# Designing a minibinder for a Dps family protein

The target is a Dps family protein from Microcella.

Target sequence: MATVTAAPQGAKTAELTKGVAAHLTPVVIDLMALAVEGKQAHWHVRGVNFMPVHELLDALVDHAREFSDLAAERIVTLGQPLDARVATIGATTTVPAVSEGFQSTDALVAEVIAGIDATLVTLRSAIDELDEIDPVSQDLAIAITAALEKDRWFLFAHIAA

Starting minibinder sequence: GNGEKNAEGYTKAIQALTALMAKFVRLLNKIEESPSPSKELKEEFEETYNEMKRYMDEYDLSFFFKDMVEFLKKKYEEAMAR

Computed backbone of the complex, before any changes:
């Protein structure tokens, strides 16, 4: 039997769309956690390089929120639900909580970078798995990765100097 | 299936490693603030370092974590040399 080359929108298999949801949902969760922990750090950072670090952390938060929305909307565009409620994020994120209270620039930046690195691991797994499932979803994960690596570079440069 | 089991173990390993990284940063901060860090604090820092290295090697995570881990270790060595 010949395969129809222009399949209708609803012809995507449940297996394909469930695969996208399975691999992008952890990305959404880590990005949402990163935004929360990044904002906590943004409020409490003190010391050397305060102003640029304060601003860089807020930019990271904005990026993380924007990319979490893009990833979640990709999942629902394909007809799959996700669970990214607060309790689910807390139970399943790989992003660690930052230290409480006012902290030095070096300490909070290092903790936020650990959160970025955890998120980058989750993104790499998604990129690898989506290669055979859905290149459009893979392309989104690649774009998010590049953006977070740039944010990481800017933050790391402030503590490495 | 097997993928589910591997994914669960891998996720737990990432969570353990990131928790160790957060602890590592806190230990370094305490060491740098102390004019004479206790033997116990130094031992805990070095044990945390070794445990992170084992996780990075076992799960092939060095690409993501090694530069920060080694940077913090170098700061520790500088603190010990003062």
């Amino acid at each position: 039997m010949a395969t129809v080359t222009a399949a209708p929108q609803g012809a995507k298999t449940a297996e394909l769309t469930k695969g996208v949801a399975a691999h992008l949902t952890p990305v959404v969760i880590d990005l949402m956690a990163l935004a929360v922990e990044g904002k906590q750090a943004h409020w409490h950072v003190r010391g050397v390089n305060f102003m640029p670090v304060h601003e860089l952390l807020d930019a990271l938060v904005d990026h993380a929120r924007e990319f979490s929305d893009l990833a979640a909307e990709r999942i629902v565009t394909l007809g799959q639900p996700l669970d990214a409620r607060v309790a689910t994020i807390g139970a399943t994120t790989t992003v660690p909580a930052v230290s409480e209270g006012f902290q030095s620039t070096d300490a909070l930046v290092a903790e936020v970078i650990a959160g970025i690195d955890a998120t980058l691991v989750t993104l790499r797994s998604a990129i690898d798995e989506l290669d055979e499932i859905d290149p459009v979803s893979q392309d989104l994960a690649i774009a998010i990765t590049a953006a977070l690596e740039k944010d990481r570079w800017f933050l790391f440069a402030h503590i490495a100097a | 299936g097997n993928g589910e089991k591997n994914a669960e173990g891998y996720t737990k390993a990432i969570q353990a490693l990131t928790a160790l990284m957060a602890k590592f940063v806190r230990l370094l901060n305490k060491i740098e603030e102390s004019p004479s860090p206790s033997k116990e604090l130094k031992e805990e820092f070095e044990e945390t370092y070794n445990e992170m290295k084992r996780y990075m090697d076992e799960y092939d995570l060095s690409f993501f974590f090694k530069d920060m881990v080694e940077f913090l270790k170098k700061k520790y060595e500088e603190a010990m040399a003062r």

All structures and effects on binding described here were inferred by computation, not observed in experiments.

Mutant 1. The first substitution was Phe71 to Tyr, in the binder's third helix, where the ring lay against target Phe156, Ile159 and Ala160. Predicted affinity was lower, and the starting design remained the parent sequence. Tyrosine kept those contacts and hydrogen-bonded to the Ile159 backbone, but binder Gln15 lost its hydrogen bond to target Thr93, Phe65 left target Val121, and Lys75 lost its salt bridge to target Asp106. In this setting, the local gain probably did not repay the losses elsewhere.

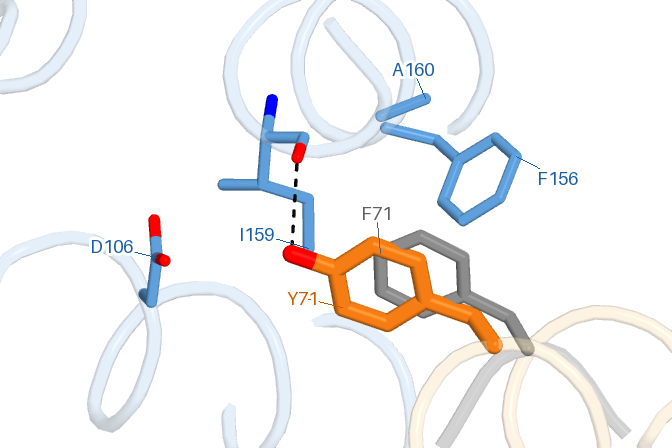
Phe71 to Tyr, with the old side chain in gray, the new one in orange, and target Asp106, Phe156, Ile159 and Ala160 in blue. The close-ups each come from a single predicted structure, whose polar contacts are dashed; the text follows the consensus of the predictions, so the two can differ.

Mutant 2. Phe65, also in the third helix, rested on target Asp117 and Val121. With Phe65 to Lys, the binder was predicted to bind much more weakly, and the substitution was dropped. The model could not place it reliably on the target. Lysine might in principle pair with Asp117, but a flexible, charged chain was probably a poor replacement for a broad nonpolar ring.

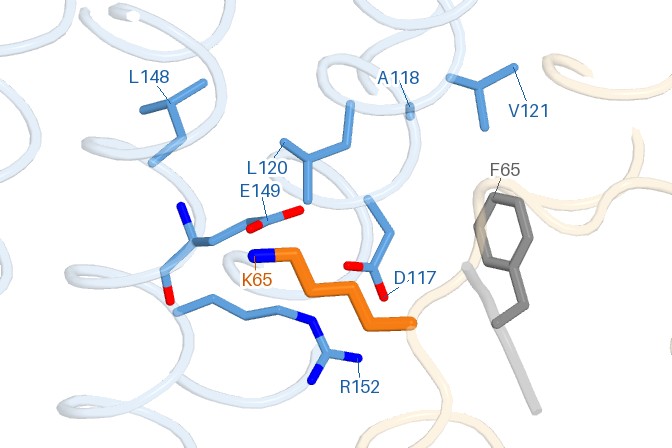
Phe65 to Lys, overlaid on the parent pose near target Asp117, Leu120 and Val121.

Mutant 3. Met21 to Trp altered a first-helix residue that touched target Ala114. By the model, this mutant was far less likely to bind, so methionine stayed. No dependable complex emerged. The rigid indole may have been too large for a space where the helix ran close to the target.

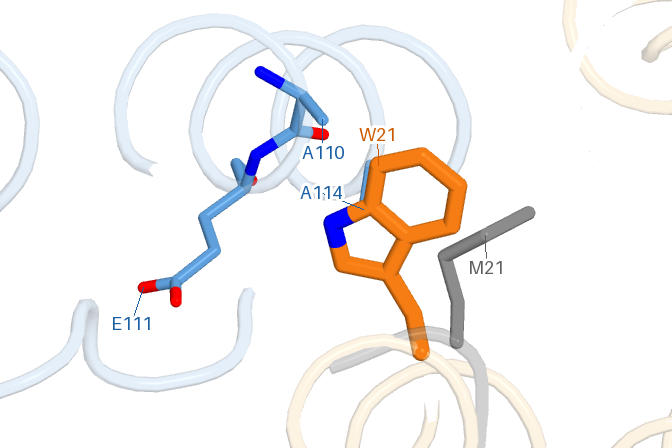
Met21 to Trp, overlaid on the parent pose beside target Ala110, Glu111 and Ala114.

Mutant 4. Thr18 to Ile, Arg26 to Lys and Asn29 to Arg were combined in the first helix. Thr18 had hydrogen-bonded to the backbone of target Thr94 and touched Pro96 and Ala118. Arg26 had only grazed target Ser99 and Glu111, and Asn29 target Ser104. Predicted affinity was much lower, and the parent sequence stood. The binding position was uncertain, leaving no contacts to show which substitution was responsible.

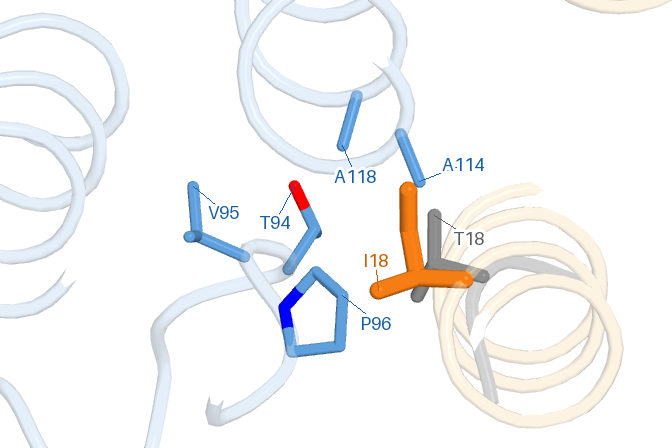
Thr18 to Ile, overlaid on the parent pose near target Thr94, Pro96, Ala114 and Ala118.

Mutant 5. Ile14 to Gln was tested with Thr18 to Ile and Phe71 to Tyr. Ile14 had contacted target Thr94 and Val121, Thr18 the Thr94 and Pro96 loop along with Ala118, and Phe71 the patch around Phe156. This mutant was predicted to bind much more tightly and became the parent sequence, with all three substitutions. The binder shifted: Gln14 touched Val121, Ile18 lay across Ala114, Asp117 and Ala118, and Tyr71 met Phe156 and Ile159. Binder Ala22 gained target Pro96 and Asp67 gained target Phe156, while Tyr10, Gln15 and Met21 gave up contacts. Isoleucine plausibly suited the small, nonpolar alanines, but no single substitution could take the credit. Two had already appeared in mutants with lower predicted affinity, so context evidently mattered.

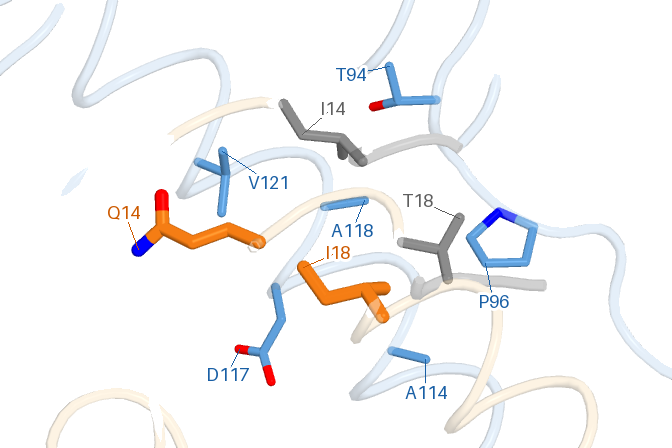
Thr18 to Ile and Ile14 to Gln, with target Thr94, Pro96, Ala114, Asp117, Ala118 and Val121.

Mutant 6. Val25, in the first helix, sat against target Ala110 and Glu111. Changing Val25 to Leu gave higher predicted affinity, and the substitution joined the parent sequence. Leucine touched the same residues, and binder Asn29 gained a hydrogen bond to target Ser99. The longer side chain may have fitted better over the alanine and the nonpolar stem of the glutamate. Leucine also favors helices more than valine does.

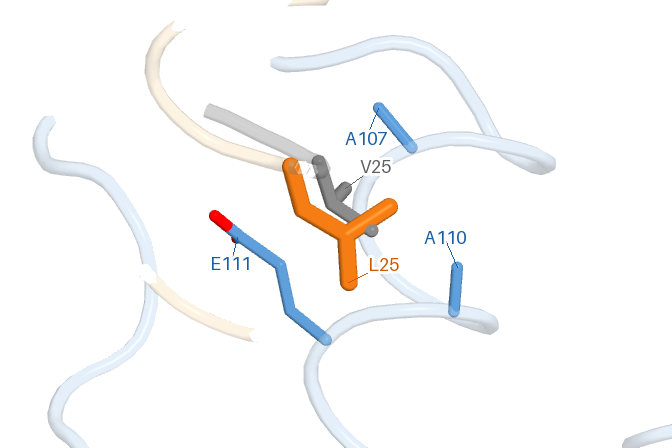
Val25 to Leu, beside target Ala107, Ala110 and Glu111.

Mutant 7. Asp67 to Met replaced a third-helix residue that formed a salt bridge with target Arg152 and leaned on Phe156. The mutant was predicted to bind far more weakly and was discarded. It had no reliable docked position. Methionine could offer nonpolar surface to the ring but no charge to the arginine, suggesting that the salt bridge was an important anchor.

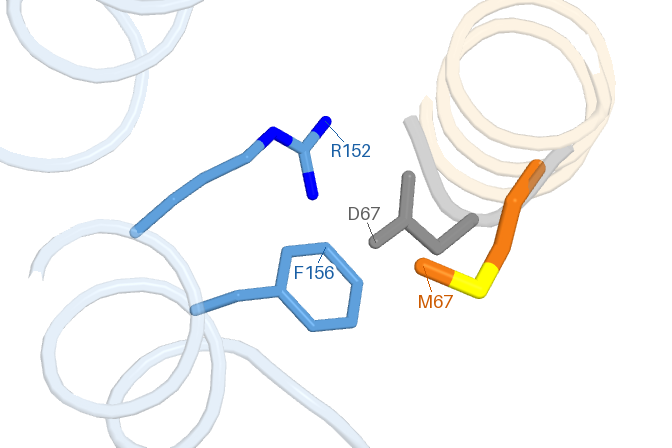
Asp67 to Met, overlaid on the parent pose next to target Arg152 and Phe156.

Mutant 8. Gln14 to Met, Ile18 to Phe and Ala22 to Leu were made along the first helix. The old residues had touched, respectively, target Val121, the Ala114, Asp117 and Ala118 patch, and Pro96. Predicted affinity was about the same, so the parent sequence was kept. In a shifted pose, Met14 added Thr94, Phe18 spanned Pro96, Asp117, Ala118 and Val121, and Leu22 added Glu111. Binder Tyr10 regained Val121, and Gln15 hydrogen-bonded to the backbone of target Ala91 and Thr92. However, Asn29 lost its bond to Ser99, and binder Met68 left Phe156. The gains and losses may have cancelled.

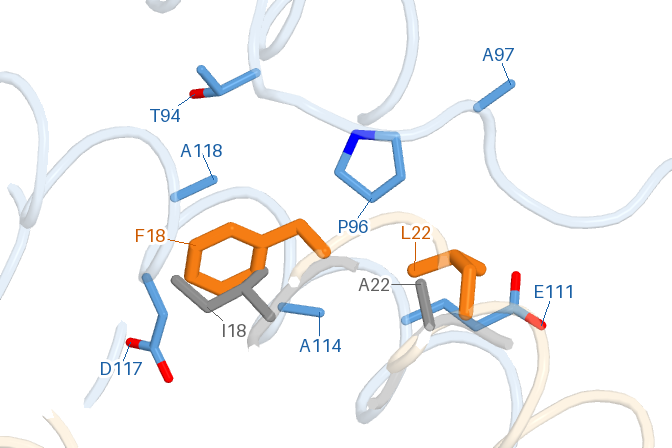
Ile18 to Phe and Ala22 to Leu, among target Pro96, Glu111, Ala114, Asp117 and Ala118.

Mutant 9. This mutant carried Arg26 to Gln, Asp67 to Trp and Tyr71 to Trp. Arg26 had brushed target Ser99 and Glu111, Asp67 had engaged Arg152 and Phe156, and Tyr71 had covered Ala110, Phe156 and Ile159. The model made binding much less likely, and none was retained. Gln26 hydrogen-bonded to the backbone of target Ala97, Trp67 kept only Phe156, and Trp71 lost that ring. The missing salt bridge was a likely contributor, in line with mutant 7, though the other substitutions could have added to the cost.

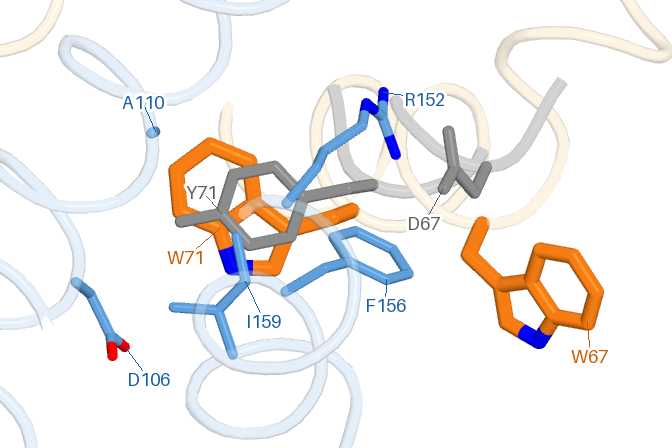
Tyr71 to Trp and Asp67 to Trp, with target Ala110, Arg152, Phe156 and Ile159.

Mutant 10. Glu33 to Gln changed a first-helix residue that only just reached target Gln103. The mutant was predicted to bind about as tightly as before and was not adopted. Gln33 formed a hydrogen bond with Gln103. At the interface edge, such a bond probably does little more than replace one made with water.

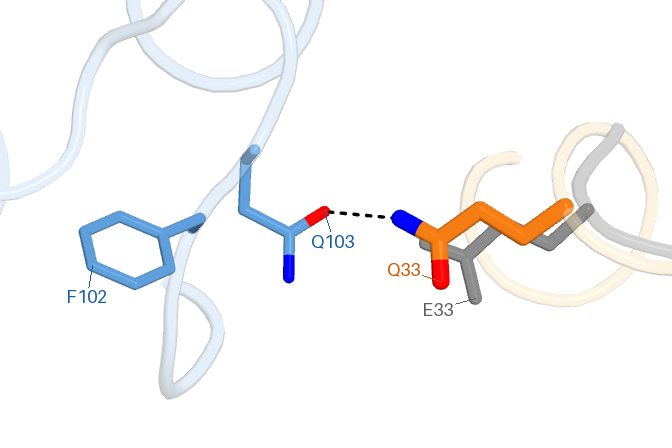
Glu33 to Gln, near target Phe102 and Gln103.

Mutant 11. Gln15, in the first helix, lay against target Thr94. After the substitution Gln15 to Ala, predicted affinity was lower, and glutamine was kept. Alanine made no lasting contact with the target, presumably because it was too short to reach the loop.

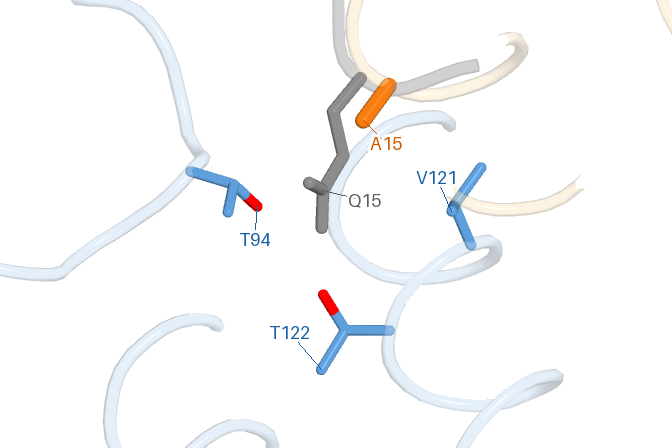
Gln15 to Ala, with target Thr94, Val121 and Thr122.

Mutant 12. Tyr71 to Met replaced the ring that covered target Ala110, Phe156 and Ile159. This mutant was less likely to bind, by the model, and tyrosine stayed. Methionine lost Phe156 and only skimmed the other two. Nonpolar character alone seemed insufficient, and the patch probably suited a flat ring of about tyrosine's size.

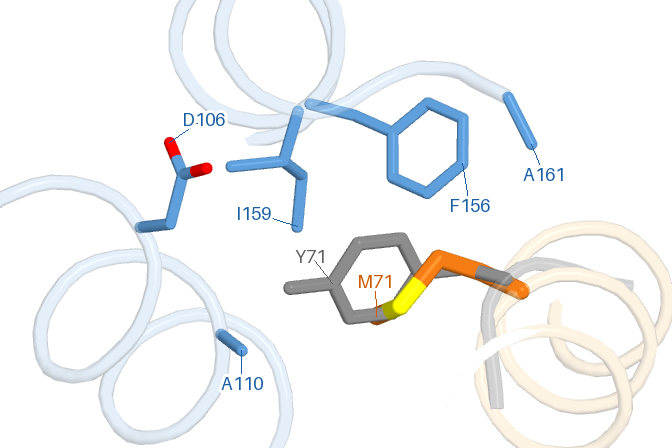
Tyr71 to Met, facing target Ala110, Phe156 and Ile159.

Mutant 13. Gln15 to Asn, Ile18 to Met and Met68 to Leu were made together. Gln15 had touched target Thr94, Ile18 the patch around Ala118, and Met68, in the third helix, Ala110, Ile113 and Phe156. Predicted affinity was far lower, and all three were rejected. Asn15 scarcely reached Thr94, Met18 kept only Ala118, and Leu68 contacted Ile113 and Ala114 while losing Ala110 and Phe156. Binder Phe65 regained Val121, but the looser packing at the substituted sites may together have outweighed it.

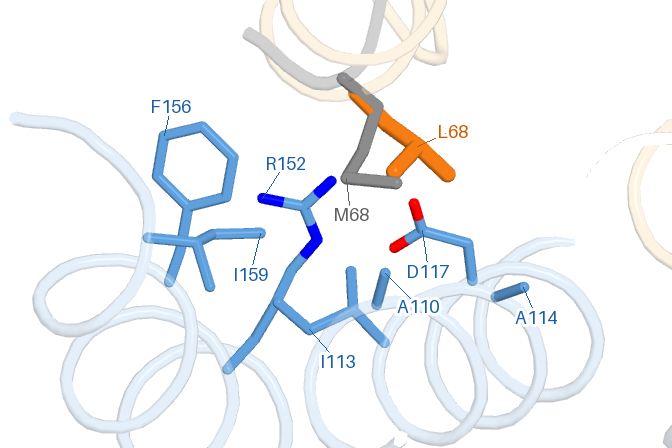
Met68 to Leu, among target Ala110, Ile113, Ala114 and Phe156.

Mutant 14. The substitutions were Ile18 to Arg, Asn29 to Ala and Tyr71 to Phe. Ile18 had covered target Ala114, Asp117 and Ala118, Asn29 had hydrogen-bonded to Ser99, and Tyr71 had met Ala110, Phe156 and Ile159. The binder was predicted to bind much more weakly, leaving the parent sequence in place. No trustworthy pose was found. A long, charged arginine against the alanines was one plausible cause, and the removal of Asn29's hydrogen-bonding group another.

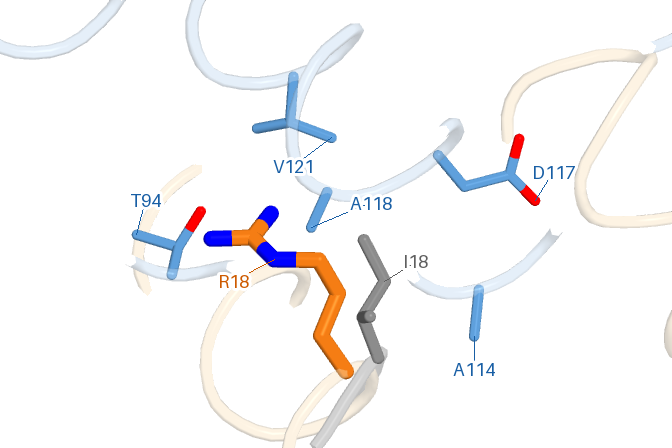
Ile18 to Arg, near target Ala114, Asp117, Ala118 and Val121.

Mutant 15. Gln14 to Asn, Leu25 to Gln and Asp67 to Asn altered the contacts with, respectively, target Val121, the Ala110 and Glu111 pair, and Arg152 with Phe156. Binding became far less likely, by the model, and the mutant was set aside. Its placement was unresolved. Asparagine has aspartate's shape without its charge, so the result again fitted a need for the salt bridge, although a shorter residue 14 or a polar residue 25 could also have hurt.

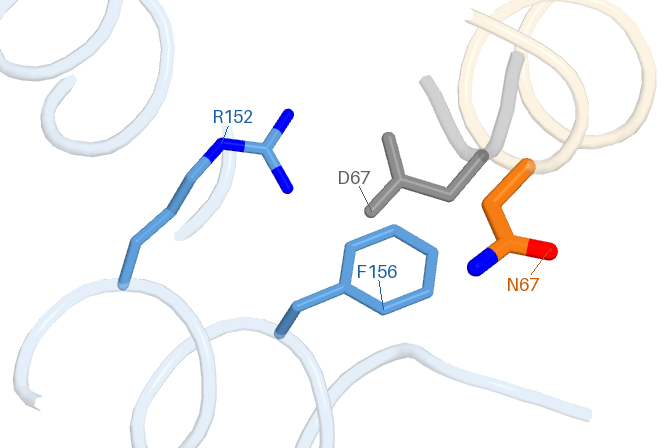
Asp67 to Asn, overlaid on the parent pose beside target Arg152 and Phe156.

Mutant 16. Gln14 to Asn was combined with Leu25 to Val and Glu33 to Leu. Gln14 had touched target Val121, Leu25 had rested on Ala110 and Glu111, and Glu33 had grazed Gln103. Predicted affinity was much lower, and the parent sequence was unchanged. The model settled on no convincing complex. Restoring valine undid the gain of mutant 6, but the size of the drop suggested that at least one other substitution also cost something.

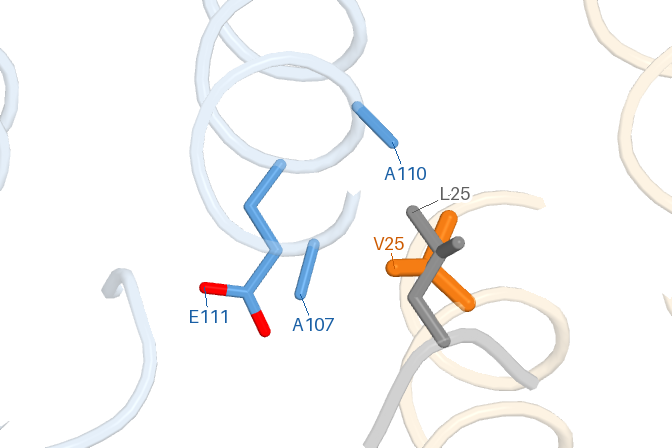
Leu25 to Val, with target Ala107, Ala110 and Glu111.

Mutant 17. This mutant combined Ile18 to Val, Arg26 to Ser and Tyr71 to Ala. Ile18 had lain on the target's Ala118 patch and Tyr71 on its Phe156 patch, while Arg26 had made glancing contact with Ser99 and Glu111. It was predicted to bind far more weakly and was not carried forward. No pose could be assigned with confidence. Shrinking side chains in both contacting helices probably removed too much packing surface.

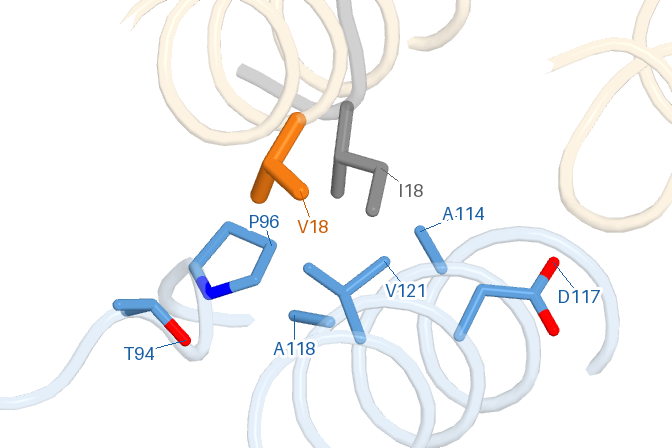
Ile18 to Val, near target Ala114, Asp117 and Ala118.

Mutant 18. Gln14 to Met was tested alone, at the position touching target Val121. Predicted affinity was essentially unchanged, and glutamine remained. Methionine touched the same valine, which suggested that reach mattered more here than the amide group.

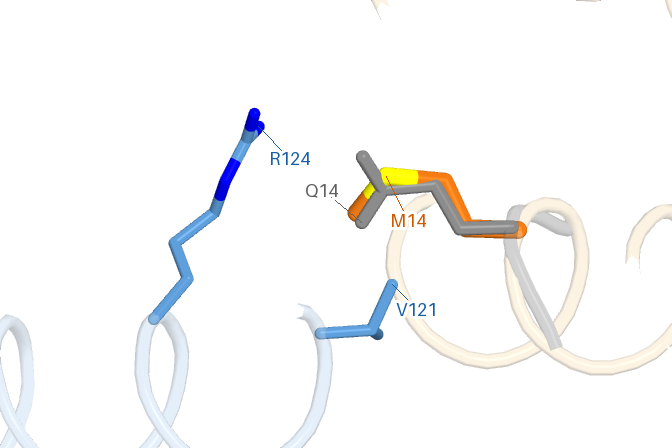
Gln14 to Met, beside target Val121 and Arg124.

The best design was mutant 6, which carried Ile14 to Gln, Thr18 to Ile, Val25 to Leu and Phe71 to Tyr. It was predicted to bind much more tightly than the starting design, with a confidently modelled interface.

Final sequence: GNGEKNAEGYTKAQQALIALMAKFLRLLNKIEESPSPSKELKEEFEETYNEMKRYMDEYDLSFFFKDMVEYLKKKYEEAMAR

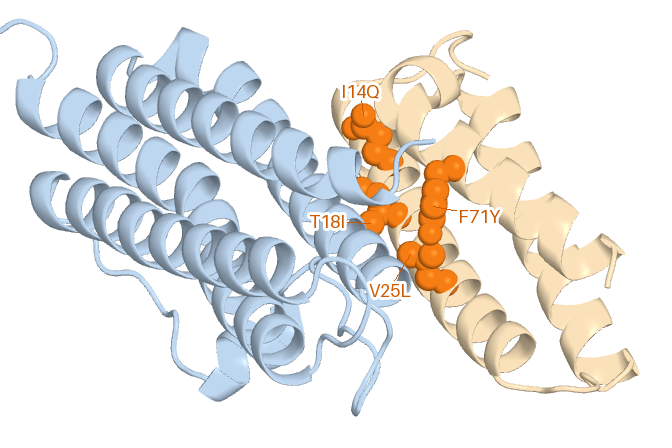
The whole final complex, with the target in pale blue, the binder in pale orange, and side chains that differ from the start as orange spheres.

For this target, the predictions favored nonpolar packing from two binder helices, supported by a charge pair. In the first helix, they favored Ile18 over target Ala114, Asp117 and Ala118, and Leu25 over Ala110 and Glu111. They also favored side chains long enough to reach their partners: glutamine or methionine at 14 for target Val121, and glutamine at 15 for Thr94. Binder Ala22 against Pro96 and the hydrogen bond from Asn29 to Ser99 completed that side, though neither was tested alone.

In the third helix, the predictions favored a negative charge at 67 facing target Arg152, and Phe65 against Asp117. Met68 and an aromatic ring at 71, tyrosine in the final pose, covered the patch formed by target Ala110, Ile113, Phe156 and Ile159. The predictions argued against removing the charge at 67, placing lysine at 65 or tryptophan at 21, shortening residue 15, and giving up the ring at 71. Extra hydrogen bonds at the edge and larger side chains brought no predicted gain merely by adding contact.